A tryptophan on one of the target's helices is the landmark of this site, with two tyrosines, several acidic side chains and a pair of leucines sharing the surface. The target is a C-type lectin domain-containing protein from Pseudocrenilabrinae, and the binder is a 92-residue minibinder.

Target sequence: MKRGQPLQKAGRMAVGKEGFAEPPNQHGGNCPPEFQEHWGRCFGFFNIPLAWIDAEEYCWSFGANLASIHEWDEYYFVINLMDEMGYNGPAWIGAFDAVRFGDWLWSDGSGTDLLMAPDLLKGWNKWGRCLAIDYPTPKRHPCGERLPFICAFRPGLCY

Starting binder: SKEEREDALLALIIMGLQPGEGAKAAAKELAKIDPEEVKEIISPPYIDMVAGFLIVRGDKEAAREFIAEQRKKRADDKFLQRRLDALEKLLQ

Folding the sequences together gives this model.
Amino acid sequence: MKRGQPLQKAGRMAVGKEGFAEPPNQHGGNCPPEFQEHWGRCFGFFNIPLAWIDAEEYCWSFGANLASIHEWDEYYFVINLMDEMGYNGPAWIGAFDAVRFGDWLWSDGSGTDLLMAPDLLKGWNKWGRCLAIDYPTPKRHPCGERLPFICAFRPGLCY
Amino acid sequence: SKEEREDALLALIIMGLQPGEGAKAAAKELAKIDPEEVKEIISPPYIDMVAGFLIVRGDKEAAREFIAEQRKKRADDKFLQRRLDALEKLLQ
Repeated sequence: MKRGQPLQKAGRMAVGKEGFAEPPNQHGGNCPPEFQEHWGRCFGFFNIPLAWIDAEEYCWSFGANLASIHEWDEYYFVINLMDEMGYNGPAWIGAFDAVRFGDWLWSDGSGTDLLMAPDLLKGWNKWGRCLAIDYPTPKRHPCGERLPFICAFRPGLCY
Repeated sequence: SKEEREDALLALIIMGLQPGEGAKAAAKELAKIDPEEVKEIISPPYIDMVAGFLIVRGDKEAAREFIAEQRKKRADDKFLQRRLDALEKLLQ
């Protein structure tokens, strides 16, 4: 089997190549057009049904990850964002427990404290190792299911 | 603190709204809490979860009454109205 030579431009990591001047601090940072700002983070909803890993890779093209959710106001902001864009179903976020059942990780590497009650999510089917945001509760879905998704990043110091 | 109590309460309500055995444990804990206290703890952005609390407790008529009240009181909050629609389906 040959993997080929995929021209994956999405995963451009901002690895500091040289120690040039730091960008200046800027108040009131802006998000790209595909994103909306919430308390210093940029969230974007993409109504492009993809498997969880493909959705994560899509987010990399913006320097983002599938969104992590750490506050209830972030949860509600994302639900409202999807609703504003005409979508009221499940959407991928960055949580998965595919390595060990019940041990949730965020793909962006942020803290593993899952505010939305990790013990709650143990009651779903064992094939649902990836998490979708939904209302009134997040839900486990099989990671290969094609769903719309939320990307997020925290912009660097703008300017 | 008040924010910590709100976070814990919201987590319990969300847990109780899911299917499965974990929901039963959450419902049992929520049954111990005075509904008036819930209304004081839950701040306005999360007001729909007062209805969620009532649903988890099985207080269907109180939940319907609260939803109706919020539909009138906050009629211009279209996001809230849609969330109330979703919660109302759980009462069918």

Every structure and every effect on binding here is a computational prediction, not a measurement. Mutations are always in the binder, and each variant is built on and compared with the reference, the best design so far.

How does Tyr46→His/Phe79→Ser alter the starting binder's interaction with the target?

Prediction: The interaction is greatly diminished. In the reference, the binder's loop residue Tyr46 lies against target Trp72, Asp73 and Tyr76, while its Phe79, in helix 6, covers target Asn80, Asp83 and Glu84. Shrinking both may remove too much packing, but the variant has no reliable pose to confirm this.

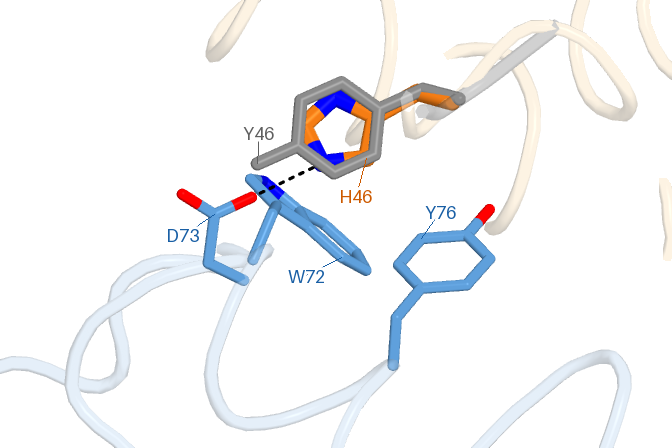
Tyr46→His beside target Trp72, Asp73 and Tyr76, with the old side chain gray, the new one orange and target residues blue. These views use one predicted model apiece and draw its polar contacts as dashes; the text counts only contacts that most of the models share.

Would the Tyr46→Phe/Phe79→His variant outcompete the reference?

Prediction: Yes, plausibly it would. Phe46 gives up a hydrogen bond to the backbone of target Asp73 but retains the ring's packing. His79 keeps its neighbours and adds a hydrogen bond to target Asp83, so a polar ring may suit that acidic patch. Neither mutation is isolated here, and both enter the new reference.

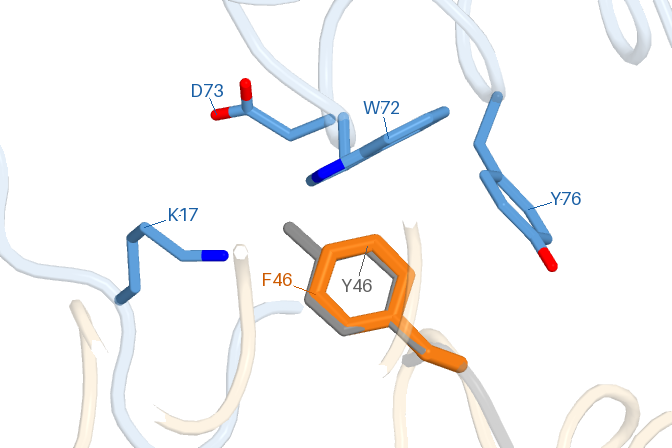
Tyr46→Phe beside target Trp72, Asp73 and Tyr76, with the old binder laid onto the new pose.

Would the binder bind better or worse after Pro19→Leu/Leu90→Trp?

Prediction: Much worse, apparently. The binder's Pro19 only grazes target Leu120 and Trp124, as its Leu90 does target Pro136. Such light contacts do not explain the loss, and the variant cannot be placed with confidence.

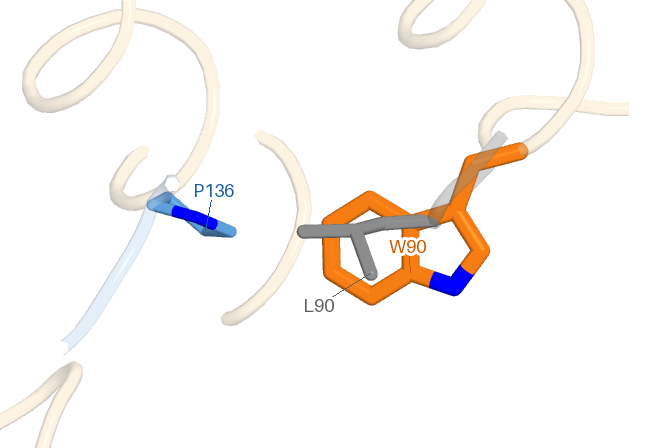
Leu90→Trp near target Pro136, laid onto the reference pose.

What does Glu3→Lys/Gln18→Leu do to the interaction?

Prediction: The interaction is enhanced. In helix 1, Lys3 forms a salt bridge with target Glu71, where glutamate had no lasting partner. Leu18, in a loop, loses a hydrogen bond to the backbone of target Pro138 but packs against target Leu121 as well as Leu120 and Thr137. Either charge pairing or nonpolar contact could be responsible, and both mutations join the reference.

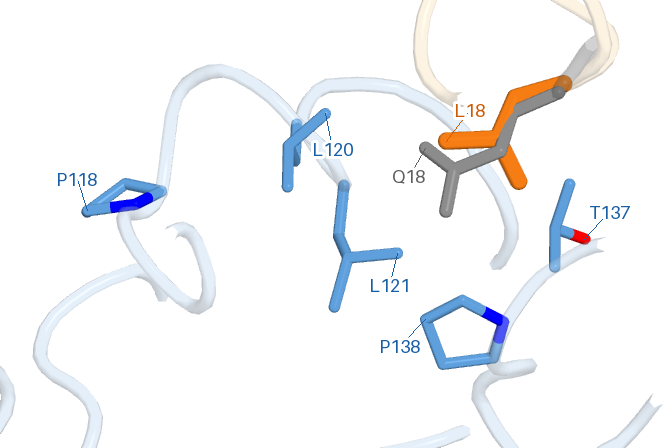
Gln18→Leu among target Leu120, Leu121, Thr137 and Pro138.

Would Ile14→Leu/Arg83→Val beat the reference in a contest for the target?

Prediction: No, it would probably lose heavily. The reference sets Ile14 against target Trp72 and Thr137, while its Arg83 lies along target Tyr76 and Tyr135 and hydrogen-bonds to Asn80. Valine lacks that reach and polarity, a possible cause, though no dependable pose emerges.

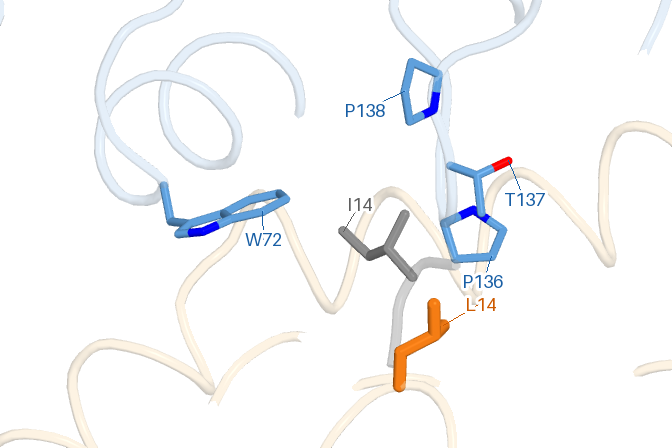
Ile14→Leu near target Trp72 and Thr137, laid onto the reference pose.

Does the binder bind more or less tightly with Pro45→Glu/Phe46→Lys?

Prediction: Less tightly, it seems. Lys46 keeps the ring's neighbours and even forms a salt bridge with target Asp73. However, Glu45 brings a negative charge near that same aspartate, where proline merely brushed target Tyr76. Repulsion, loss of the aromatic ring or both may outweigh the bridge.

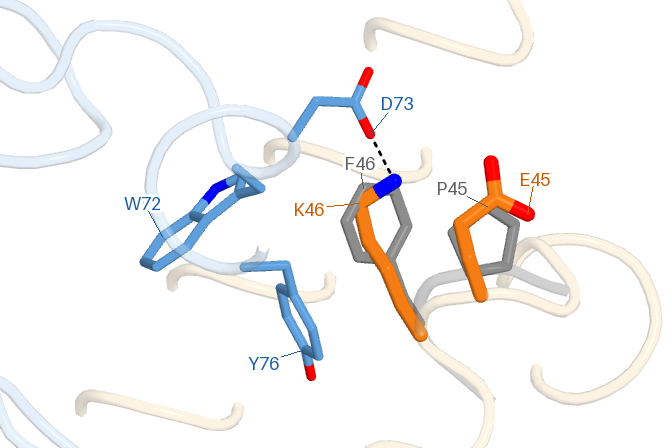
Pro45→Glu/Phe46→Lys beside target Trp72, Asp73 and Tyr76.

How does Met49→Ile/Leu87→His change the interaction?

Prediction: It is sharply weakened. In helix 4, Met49 rests on target Tyr135, which isoleucine hardly reaches. His87 hydrogen-bonds to that tyrosine but loses leucine's contact with target Pro136. The binder shifts, giving up contacts with target Leu120 and Leu121 and a hydrogen bond to Tyr76, which suggests that packing here steadies the wider interface.

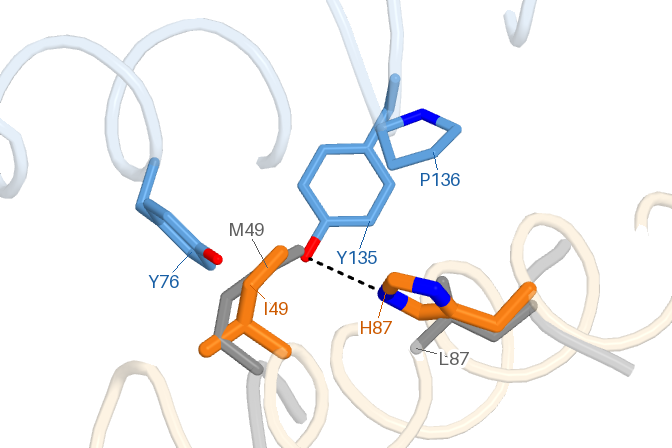
Met49→Ile/Leu87→His around target Tyr76, Tyr135 and Pro136.

Could Ile14→Val/Met49→Val outcompete the reference?

Prediction: No, it should fall far behind. Val14 still meets target Trp72 and Thr137, but Val49 loses methionine's contact with target Tyr135. Elsewhere, a hydrogen bond to target Trp72 and packing against Leu121 disappear. As with isoleucine, a short branched side chain at binder position 49 may lack the necessary reach.

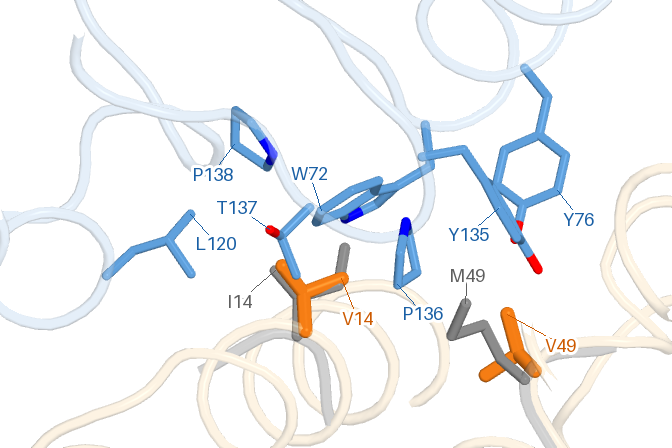
Ile14→Val/Met49→Val with target Trp72, Tyr76, Tyr135 and Thr137.

Would the binder bind better or worse after Leu17→Arg/Arg83→Lys?

Prediction: Far worse, in all likelihood. A charge replaces the leucine that rests on target Pro136, and lysine lacks the flat guanidinium group of the arginine beside target Tyr76, Asn80 and Tyr135. Either could matter, but the variant's pose is too uncertain to tell.

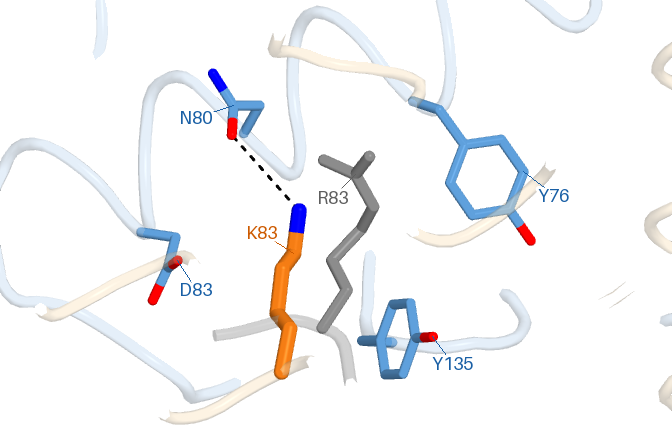
Arg83→Lys with target Tyr76, Asn80, Asp83 and Tyr135.

How is the interaction affected by Leu17→Phe/Asp48→Phe?

Prediction: It is severely diminished. The binder's Asp48 hydrogen-bonds to target Tyr76 and Tyr135, which a phenylalanine side chain cannot do, and Phe17 adds bulk where leucine met target Pro136. With no trustworthy pose, lost bonds and crowding remain inferences.

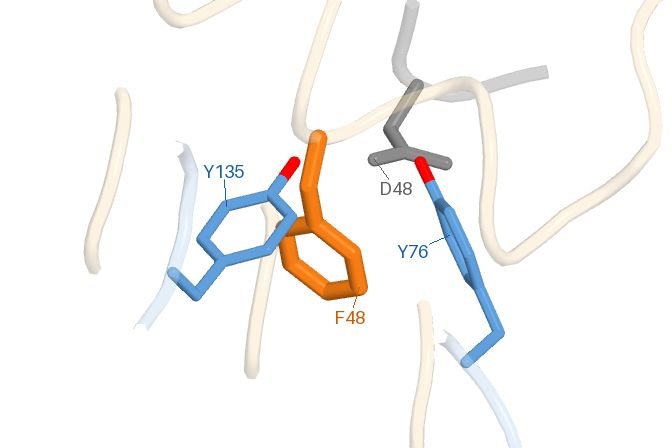
Asp48→Phe near target Tyr76 and Tyr135, laid onto the reference pose.

Would Ile14→Phe/Phe46→Thr win a competition with the reference?

Prediction: No, plausibly it would lose by a wide margin. Phe14 leaves target Trp72 and meets Tyr75, Leu115 and Pro138 as the binder shifts. Thr46 holds none of the ring's contacts, and the binder's Asp7 also lets go of Trp72. Uncovering the tryptophan is a likely cost.

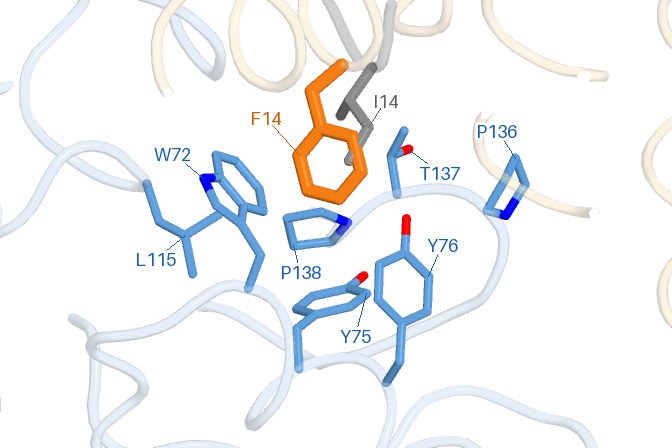
Ile14→Phe among target Trp72, Tyr75, Leu115, Thr137 and Pro138.

Does the binder fare better or worse with Arg82→Ile/Leu87→Asp?

Prediction: Much worse binding is expected. Isoleucine cannot reproduce Arg82's salt bridge with target Asp83, and aspartate puts a charge where leucine lay against target Tyr135 and Pro136. Both look unfavorable, although the variant settles into no convincing pose.

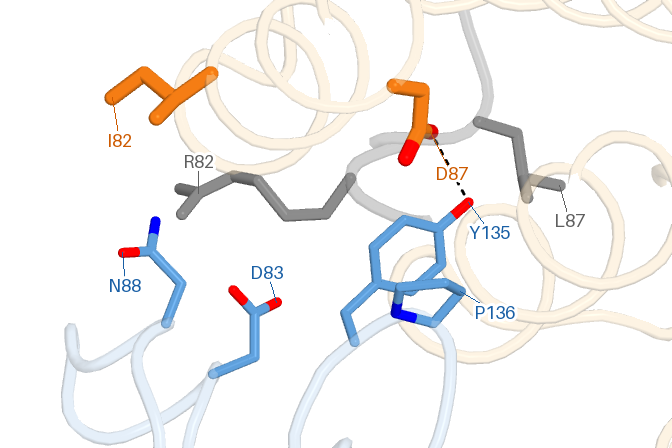
Arg82→Ile/Leu87→Asp with target Asp83, Asn88, Tyr135 and Pro136.

What effect does Lys3→Asn/Ala11→Trp have on the interaction?

Prediction: The interaction is diminished. Where alanine made only glancing contact, Trp11 packs against target Trp72, Leu114, Leu115, Met116 and Leu120 and hydrogen-bonds to the Leu114 backbone. Yet Asn3 drops the salt bridge to target Glu71, and the binder's Asp7 loses its hold on Trp72. The added contacts apparently do not repay these losses.

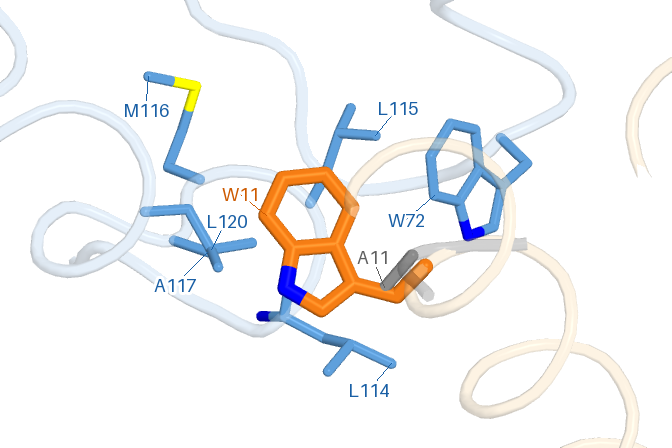
Ala11→Trp among target Trp72, Leu114, Leu115, Met116 and Leu120.

Would Leu10→Asp/Leu18→Ile displace the reference from the target?

Prediction: No, it would likely lose badly. Asp10 introduces a charge where leucine covered target Trp72, and Ile18 reshapes the side chain that fitted target Leu120, Leu121 and Thr137. Either may spoil nonpolar packing, but no reliable structure separates them.

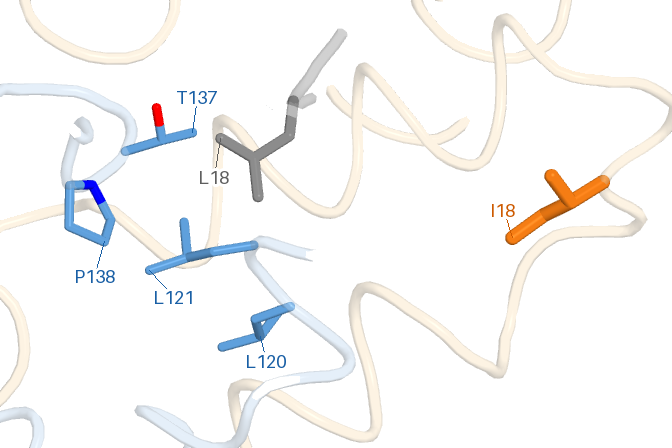
Leu18→Ile near target Leu120, Leu121 and Thr137, laid onto the reference pose.

Would the binder hold the target better or worse after Ala11→Phe/Met15→Ile?

Prediction: Worse, apparently. Phe11 reaches target Leu114 and Ala117, where alanine only skimmed Trp72 and Leu120, and Ile15 keeps methionine's contact with target Leu120. These contacts offer no clear reason for the decline.

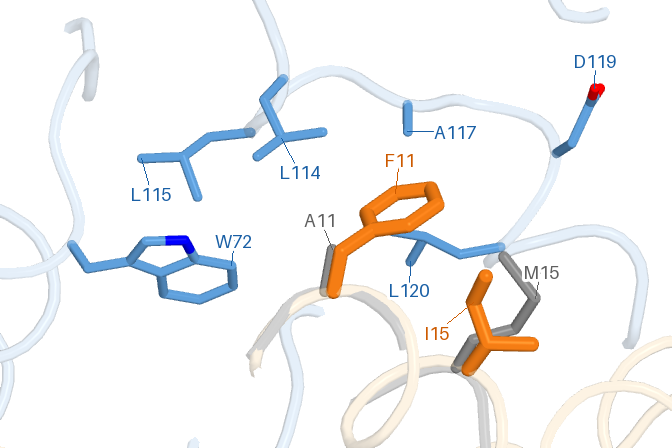
Ala11→Phe/Met15→Ile with target Trp72, Leu114, Ala117 and Leu120.

How does Lys3→Glu/His79→Phe alter the interaction?

Prediction: It is greatly reduced. Restoring these starting residues removes the salt bridge to target Glu71 and the hydrogen bond to target Asp83, although Phe79 still packs in place. The binder's Leu18 also slips off target Leu121. The polar contacts seem valuable, but their separate shares are unknown.

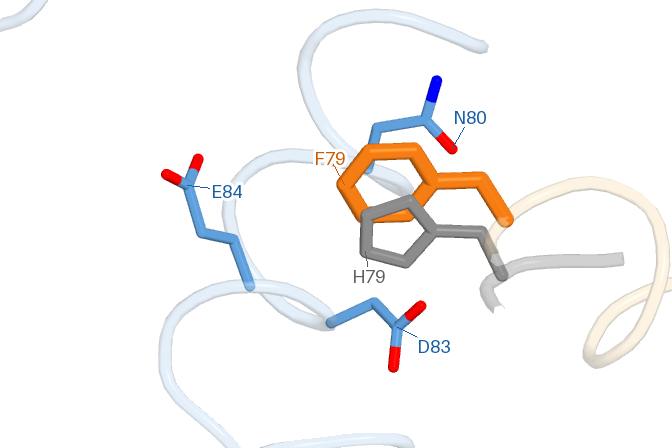
His79→Phe against target Asn80, Asp83 and Glu84.

Would the Phe46→Leu/Arg83→His variant outcompete the reference?

Prediction: No, plausibly it would trail far behind. Both original side chains flank target Tyr76, with Phe46 also touching target Trp72 and Arg83 bonding to target Asn80. Smaller replacements may leave this helix poorly covered, though the variant's placement is uncertain.

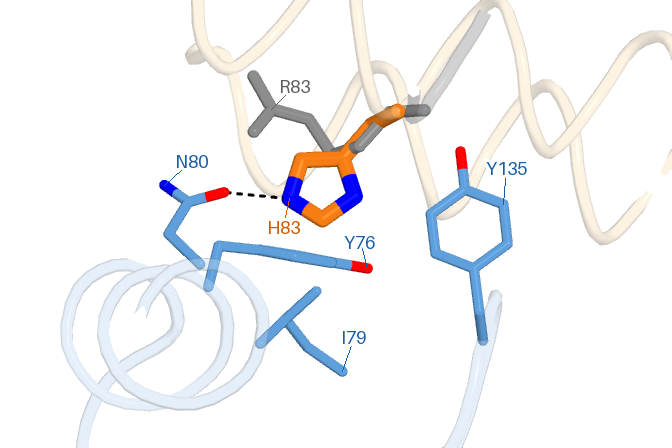
Arg83→His with target Tyr76, Ile79, Asn80 and Tyr135.

Would the binder bind better or worse after Phe46→Lys/His79→Phe?

Prediction: Far worse, it appears. Lys46 again replaces the aromatic ring and pairs with target Asp73, while Phe79 loses histidine's hydrogen bond to target Asp83 and its contact with Asn80. The drop exceeds that of Pro45→Glu/Phe46→Lys, which suggests a role for His79 without isolating it.

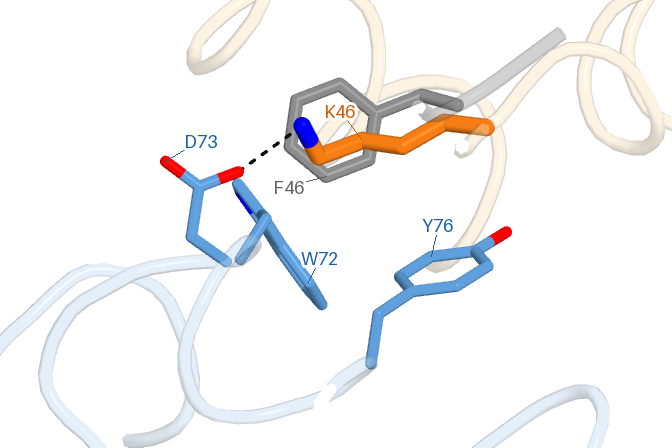
Phe46→Lys beside target Trp72, Asp73 and Tyr76.

The best design overall carries Glu3→Lys/Gln18→Leu/Tyr46→Phe/Phe79→His. Its interface is modelled with confidence, and it is predicted to bind far better than the starting binder.

Its sequence: SKKEREDALLALIIMGLLPGEGAKAAAKELAKIDPEEVKEIISPPFIDMVAGFLIVRGDKEAAREFIAEQRKKRADDKHLQRRLDALEKLLQ

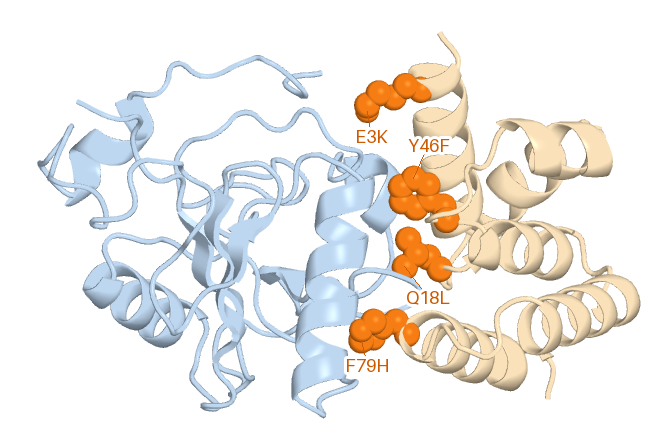
The whole final complex, with the target pale blue, the binder pale orange and the side chains that differ from the start as orange spheres.

The predictions favor a binder that surrounds target Trp72 with nonpolar side chains, here Leu10, Ile14 and the aromatic Phe46, and meets the target's Leu120 and Leu121 patch with Met15 and Leu18. Around target Tyr76, Tyr135 and Pro136, they favor a hydrogen-bonding Asp48, the long side chains of Met49 and Arg83, and leucines at binder positions 17 and 87. The acidic edges appear to want complementary partners: Lys3 for target Glu71, and His79 and Arg82 for target Asp83.

Because the mutations come in pairs, each preference is an inference. Taken together, the predictions argue against placing charges on nonpolar contacts, shortening the side chains that reach the tyrosines, removing the aromatic ring at binder position 46, and adding bulk at position 11 simply to gain contacts.